The site on this zinc-ribbon domain-containing protein poses a problem of mixed chemistry. Its loops and helices present arginines in some places and acidic side chains in others, with glycine, alanine and proline in between. An antibody must accommodate both charges while finding a grip on small residues that offer little besides backbone.

Target sequence: MRTPAGTECRHYYEDFNRGRQTQECRLIKANTRSLPWTPPLCAKCRVPDVLRANGSPHLRLELTVRKRFGLFTALELTGYCGRHGRPVPDLMRGCEACAAED

Starting antibody Fv, heavy and light variable domains: VH: QVQLVQSGAEVKKPGSSVKVSCKASGGTFNLYAISWVRQAPGQGLEYLGYINTYYDVARYNQKFKGRVTITADKSTSTAYMELSSLRSEDTAVYYCARDRSPTAVRLSLAYWGQGTMVTVSS VL: DVVMTQSPLSLPVTLGQPASISCRSSQSLLFSKGISFLYWFQQRPGQSPRRLIYKASNRASGVPDRFSGSGSGTDFTLKISRVEAEDVGVYYCMQSDEFPYTFGQGTKLEIK

Every structure here is predicted, and every statement about binding comes from computed assessment of those interfaces, not from measurement. Residues are numbered sequentially along each chain, without an antibody numbering scheme. Each round is built on, and compared with, the baseline, meaning the best design so far.

## Round 1: heavy 105

Swapping heavy valine 105 to isoleucine in CDR-H3 is predicted to be neutral. Valine only grazes target Ala53, Asn54, Arg93 and Gly94, whereas the longer isoleucine settles against Gly94. Heavy Tyr55 also gains a hydrogen bond to the target Leu59 backbone, but these additions bring no clear advantage, and valine stays.

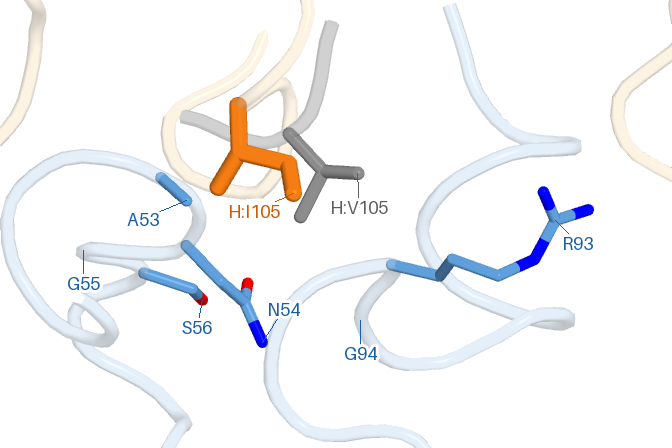
Heavy valine 105 (gray) to isoleucine (orange), with target residues including Ala53, Asn54, Arg93 and Gly94 in blue. In every panel, a dashed line is a polar contact in that particular model; the text goes by what most predictions agree on, which may be fewer bonds.

## Round 2: heavy 55 and 103, light 31

Heavy tyrosine 55 to serine, heavy threonine 103 to isoleucine and light phenylalanine 31 to tyrosine together weaken predicted binding. In the baseline, heavy Tyr55 lies against target Arg10, Leu51 and Gly55, heavy Thr103 meets Cys98, and light Phe31 covers Arg93, Glu96 and Ala99. The variant cannot be placed reliably. Losing the heavy Tyr55 ring is a plausible cause, though no swap is isolated.

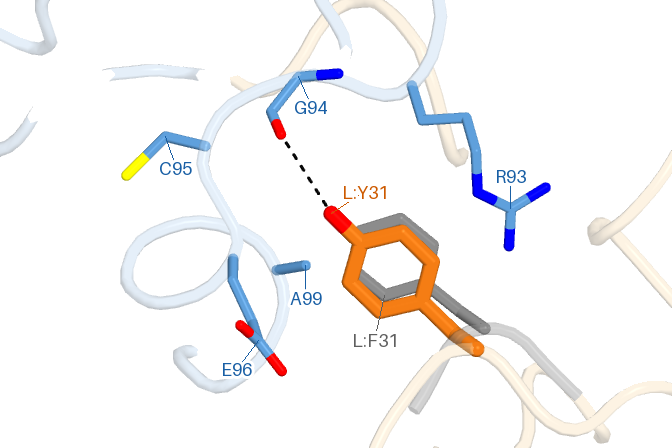
Light phenylalanine 31 to tyrosine, beside target Arg93, Glu96 and Ala99.

## Round 3: heavy 104 and 105, light 35

Predicted binding holds level with heavy alanine 104 to proline, heavy valine 105 to serine and light isoleucine 35 to leucine. Proline firms up glancing contacts with target Gly55 and Ser56, serine hydrogen-bonds to the Arg93 backbone, and leucine extends the Ala100 contact to Ala99. Heavy Arg106 loses its bond to the target Met92 backbone, perhaps offsetting the gains. The baseline is unchanged.

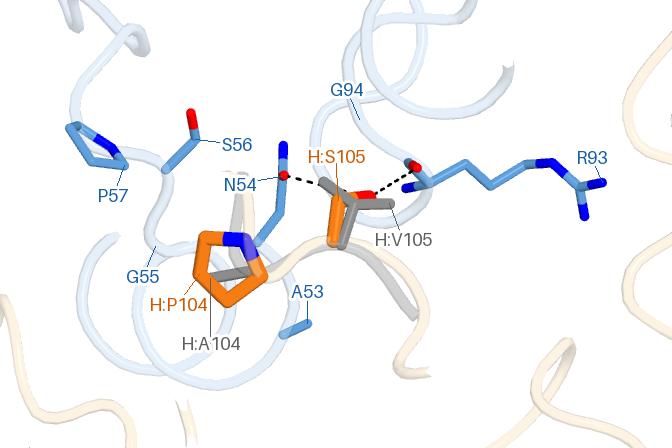
Heavy valine 105 to serine and alanine 104 to proline, near target Gly55, Ser56 and Arg93.

## Round 4: heavy 100

Heavy arginine 100 to lysine is expected to leave affinity about the same. Either side chain reaches from CDR-H3 to form a salt bridge with target Asp102, suggesting that the shape of the positive group matters little. Arginine remains.

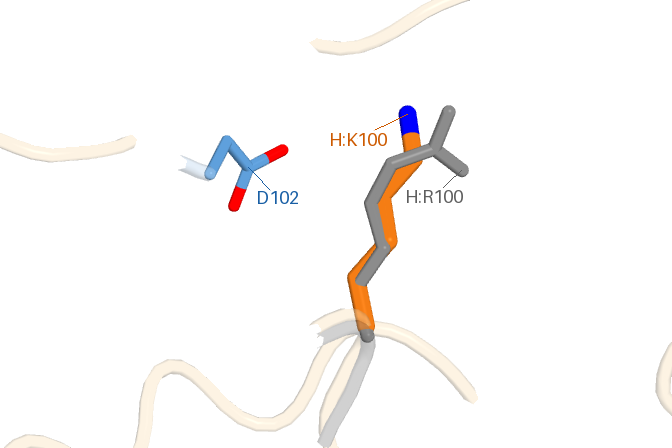
Heavy arginine 100 to lysine, with target Asp102.

## Round 5: heavy 53

Changing heavy threonine 53 to leucine in CDR-H2 makes no appreciable difference to predicted binding. Neither residue holds a consistent contact with the target, so the added hydrocarbon probably has nothing to cover. Elsewhere, heavy Tyr55 closes against target Ser56 while heavy Arg106 eases off target Arg93. The swap is dropped.

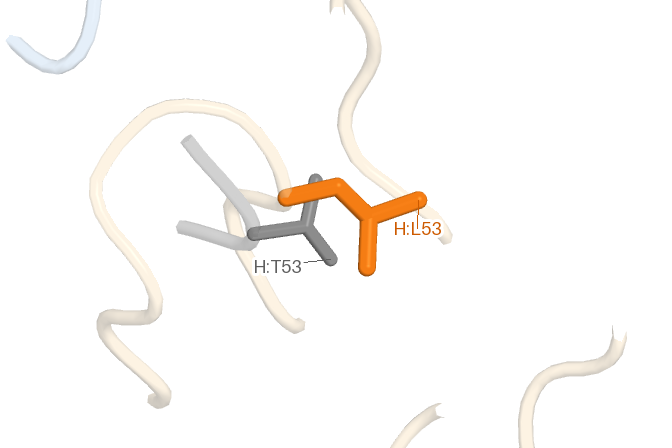
Heavy threonine 53 to leucine, with no target residue near enough to draw.

## Round 6: heavy 31 and 57, light 37

The combination of heavy leucine 31 to alanine, heavy valine 57 to methionine and light phenylalanine 37 to tyrosine is predicted to be neutral. Alanine gives up leucine's contact with target Pro57, methionine leans on Leu51 instead of Arg52, and tyrosine only skims Ala99, where phenylalanine sits closely. Heavy Val105 gains contact with target Ala53, while heavy Asn52 loosens against Gly55. The interface seems to absorb this reshuffling, which is not kept.

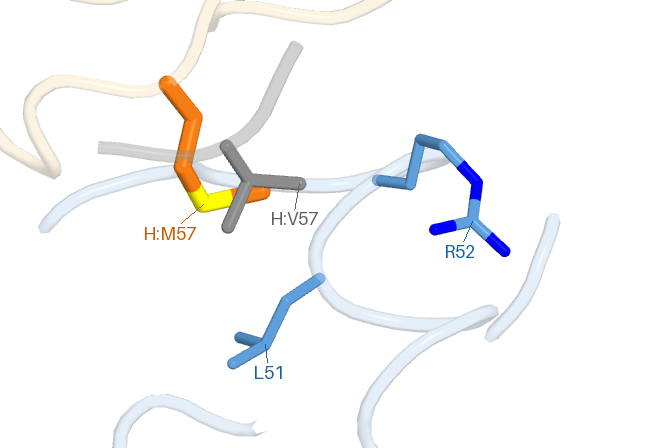
Heavy valine 57 to methionine, next to target Leu51 and Arg52.

## Round 7: heavy 50, 52 and 54

Heavy tyrosine 50 to aspartate, asparagine 52 to tyrosine and tyrosine 54 to arginine are jointly predicted to destabilize the complex. In the baseline CDR-H2, Tyr50 and Asn52 hydrogen-bond to the target backbone at Arg52 and Gly55 respectively, and Tyr54 rests on target Pro57. No dependable arrangement emerges for the variant. New charges or added bulk may spoil the close approach to the backbone.

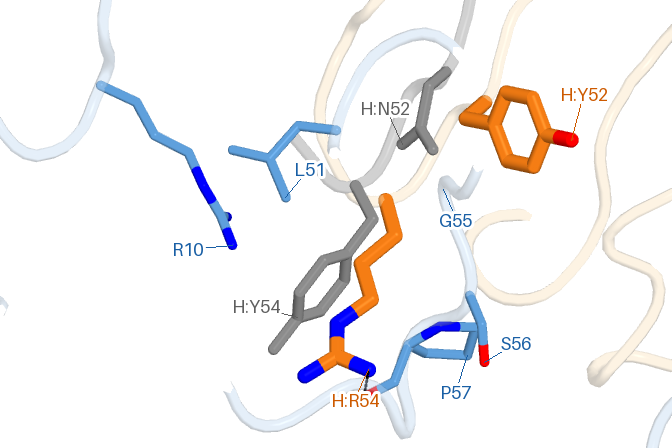
Heavy asparagine 52 to tyrosine and tyrosine 54 to arginine, near target Gly55, Ser56 and Pro57.

## Round 8: heavy 59

With heavy arginine 59 to glutamine, predicted binding is essentially unchanged. The arginine brushes target Arg52 and Ala53, while glutamine sits more closely against Arg52. An uncharged amide may approach that positive side chain more easily, but the baseline stands.

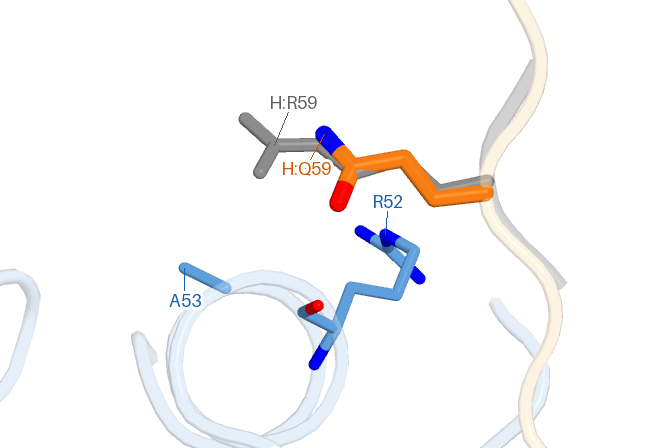
Heavy arginine 59 to glutamine, beside target Arg52 and Ala53.

## Round 9: heavy 55 and 101, light 37

Heavy tyrosine 55 to phenylalanine, heavy serine 101 to valine and light phenylalanine 37 to tyrosine are expected to reduce affinity sharply. Without a trustworthy model of the variant, the reasons are inferred. Phenylalanine lacks the hydroxyl that likely links heavy Tyr55 to the target Ser56 backbone, and valine puts hydrocarbon where serine borders target Glu101 and Asp102. The light swap, beside target Ala99, is tolerated in round 6, which points suspicion toward the heavy pair.

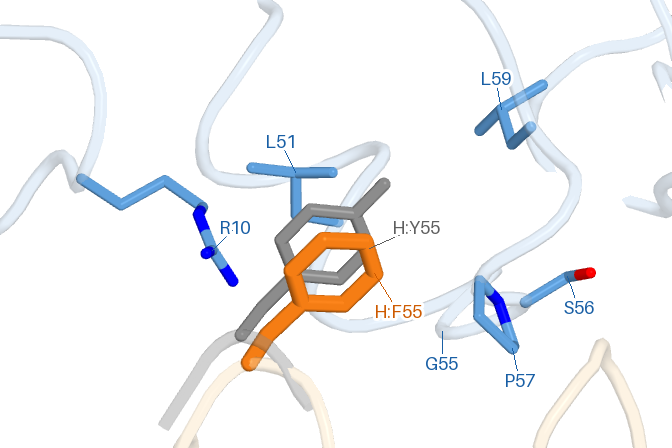
Heavy tyrosine 55 to phenylalanine, among target Arg10, Leu51, Gly55, Ser56 and Leu59.

## Round 10: heavy 106

The swap of heavy arginine 106 to asparagine is predicted to be neutral. Arginine hydrogen-bonds to the backbone of target Met92 and Arg93, but also brings its charge close to that of Arg93. Asparagine merely grazes target Ala99, so lost bonds and relieved repulsion may cancel. CDR-H3 also gains contacts with target Asn54 and Arg93 through neighbouring residues, while releasing Cys98. Arginine is retained.

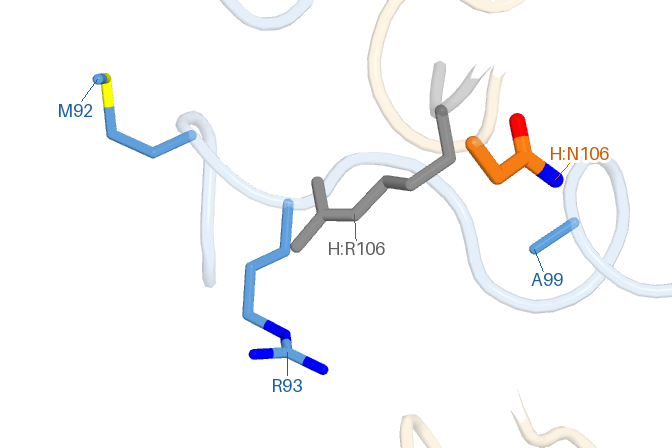
Heavy arginine 106 to asparagine, with target Met92, Arg93 and Ala99.

## Round 11: heavy 50

Heavy tyrosine 50 to isoleucine leaves expected affinity much as it is. The hydrogen bond to the target Arg52 backbone disappears, and isoleucine finds no lasting contact. Heavy Arg106 also loses its bond to target Met92. These bonds appear dispensable here, though the swap earns no place in the baseline.

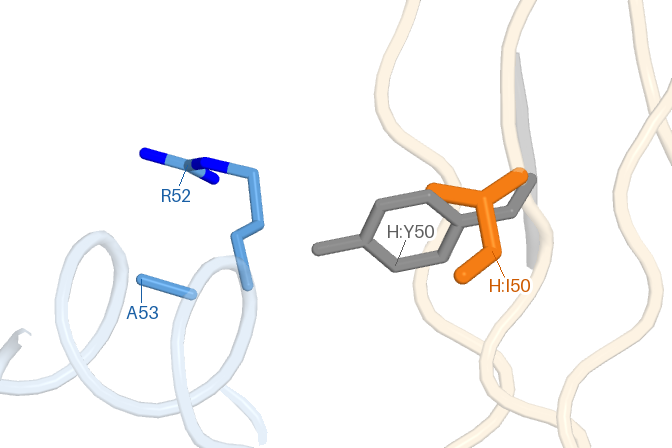
Heavy tyrosine 50 to isoleucine, near target Arg52 and Ala53.

## Round 12: heavy 54

Predicted binding is neither stronger nor weaker for heavy tyrosine 54 to tryptophan. Both rings lie against target Pro57, a common pairing of aromatic and proline, and heavy Tyr55 adds contact with target Ser56. Tyrosine apparently covers the proline well enough, and it stays.

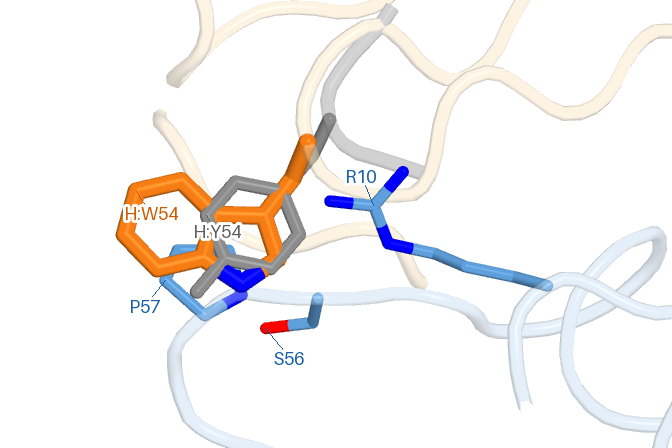
Heavy tyrosine 54 to tryptophan, beside target Arg10, Ser56 and Pro57.

## Round 13: heavy 106

Heavy arginine 106 to glutamate is predicted to be strongly deleterious. Charge reversal might seem to suit the neighbouring target Arg93, yet the variant has no reliable placement. Since asparagine is tolerated, losing arginine's backbone bonds is an insufficient explanation. The negative charge may instead conflict with the target's acidic stretch of Glu96, Glu101 and Asp102.

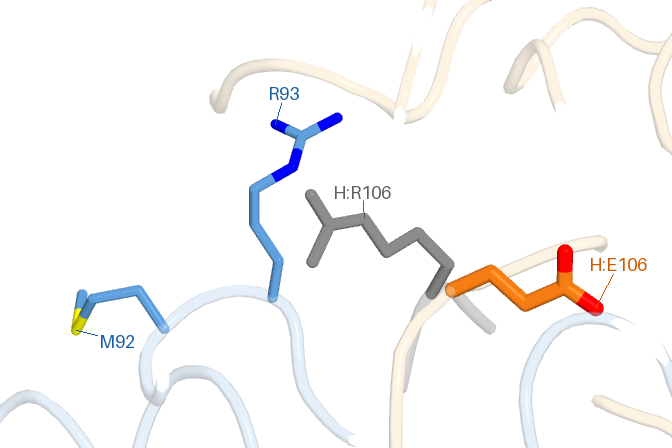
Heavy arginine 106 to glutamate, with target Met92 and Arg93.

## Round 14: light 55

After light lysine 55 to tryptophan, predicted binding is far weaker. This CDR-L2 lysine hydrogen-bonds to the backbone of target Ala99 and Glu101. The variant's contacts are uncertain, but a rigid, bulky indole probably cannot replace a flexible amine, whose charge also suits this acidic end of the target.

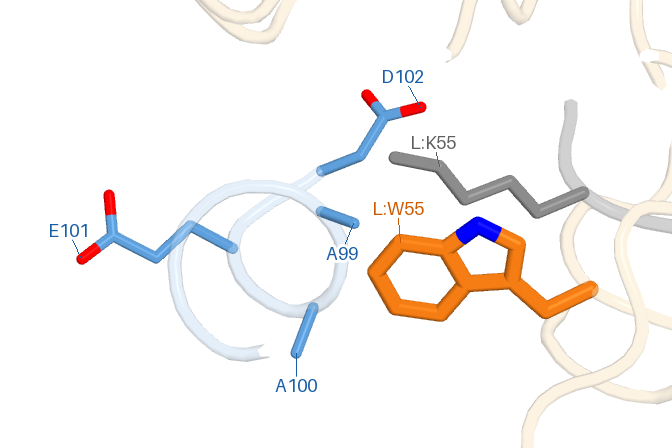
Light lysine 55 to tryptophan, alongside target Ala99 through Asp102.

## Round 15: heavy 52

Heavy asparagine 52 to threonine is predicted to stabilize the complex. Threonine stays against target Gly55 but gives up asparagine's hydrogen bond to its backbone. Around it, heavy Tyr55 gains a bond to the target Leu59 backbone, heavy Val57 meets Leu51, and heavy Arg59 meets Ala53. The compact, branched side chain may let CDR-H2 seat better as a whole. This design becomes the baseline.

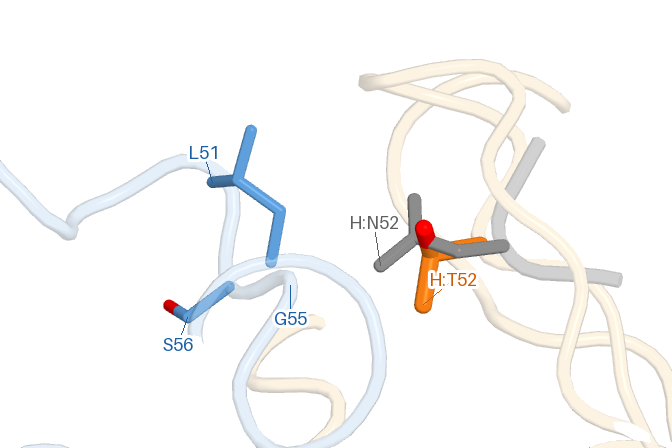
Heavy asparagine 52 to threonine, near target Leu51, Gly55 and Ser56.

## Round 16: heavy 105, light 35 and 97

Together, heavy valine 105 to serine, light isoleucine 35 to leucine and light aspartate 97 to leucine are expected to enhance affinity. Serine replaces valine's faint contacts with a hydrogen bond to target Asn54, and light Leu35 covers Ala99 as well as Ala100. In CDR-L3, Leu97 loses aspartate's marginal contact with target Arg93.

The first two swaps also appear in the neutral round 3, with a different partner and baseline, so credit cannot be assigned to any one. All three carry forward.

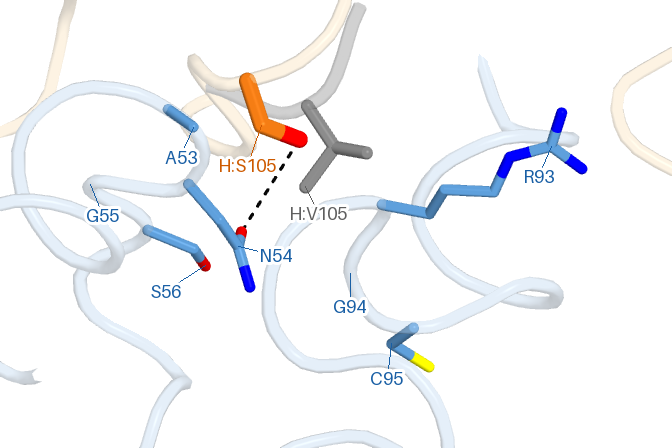
Heavy valine 105 to serine, among target Ala53, Asn54, Arg93 and Gly94.

## Round 17: heavy 100, 106 and 108

Heavy arginine 100 to asparagine, arginine 106 to proline and serine 108 to tyrosine are predicted to destabilize the complex severely. In the baseline, these arginines lie against target Asp102 and Arg93 respectively, and the serine just reaches Asp102. The variant's position is unresolved. Lost positive charge, a proline constraining CDR-H3 and crowding by tyrosine could each contribute, and none is kept.

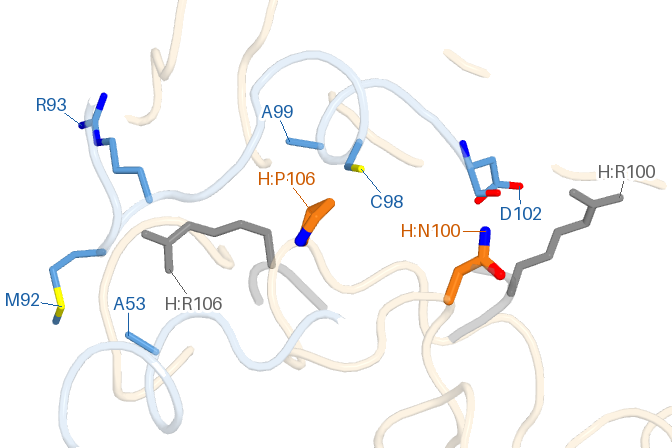
Heavy arginine 106 to proline and arginine 100 to asparagine, overlaid on the earlier design's pose near target Arg93, Ala99 and Asp102.

## Round 18: heavy 55, 56 and 106

With heavy tyrosine 55 to tryptophan, aspartate 56 to glutamate and arginine 106 to aspartate, predicted binding is weaker. Tryptophan preserves the contacts with target Arg10, Leu51 and Gly55, but bonds to the backbone of Ser56 instead of Leu59. Heavy position 56 has no steady contact in either form.

Heavy Asp106 leaves target Arg93 for the fringes of Ala99 and Glu101. Heavy Ser105 picks up Arg93, while light Phe31 loses its backbone bond there. An unfavourable acid at heavy 106 would agree with round 13, although this combination does not isolate it. The baseline stays.

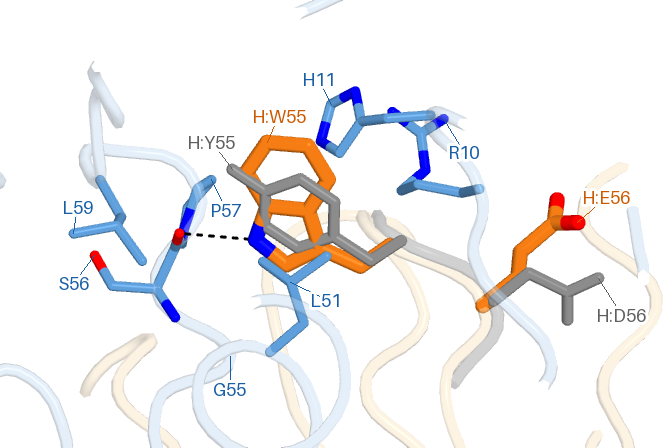
Heavy tyrosine 55 to tryptophan and aspartate 56 to glutamate, near target Arg10, Leu51, Ser56 and Leu59.

## The resulting design

The best design is that of round 16, carrying heavy Thr52 and Ser105 with light Leu35 and Leu97. Its predicted binding is far stronger than the starting design's, with moderate confidence in the modelled interface.

Final sequence: VH: QVQLVQSGAEVKKPGSSVKVSCKASGGTFNLYAISWVRQAPGQGLEYLGYITTYYDVARYNQKFKGRVTITADKSTSTAYMELSSLRSEDTAVYYCARDRSPTASRLSLAYWGQGTMVTVSS VL: DVVMTQSPLSLPVTLGQPASISCRSSQSLLFSKGLSFLYWFQQRPGQSPRRLIYKASNRASGVPDRFSGSGSGTDFTLKISRVEAEDVGVYYCMQSLEFPYTFGQGTKLEIK

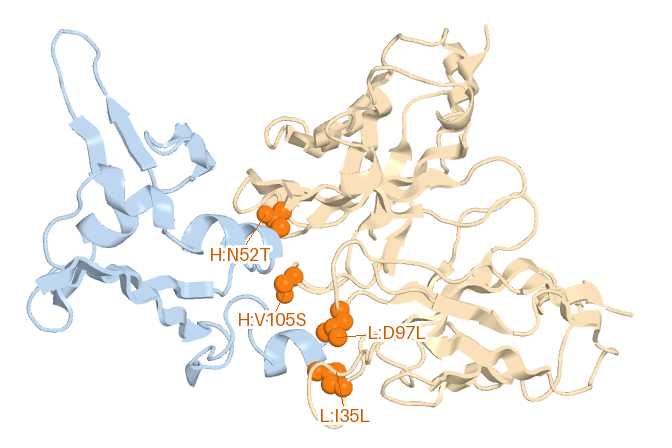
The whole final complex, with the target pale blue, the binder pale orange and side chains that differ from the start as orange spheres.

Against target Leu51 through Leu59, the predictions favor a closely seated CDR-H2. That means compact threonine at heavy 52, the only swap predicted to be beneficial alone, an aromatic ring at heavy 54 over target Pro57, and tyrosine at heavy 55 for both ring contact and hydrogen bonding. Every replacement of that tyrosine accompanies weaker predicted binding, though always alongside other swaps.

Along target Arg93 through Asp102, the preferred model places nonpolar light Phe31, Leu35 and Phe37 around target Ala99, with light Ser32 bonding to Glu96. Positive side chains at light 51, light 55 and heavy 100 meet the acidic end. Small, polar serine at heavy 105 and leucines at light 35 and 97 are favored as a set.

The predictions argue against an acid at heavy 106, despite the nearby target arginine, and against tryptophan in place of light Lys55. Extra bulk at heavy 53, 54 or 105 brings no expected gain in affinity.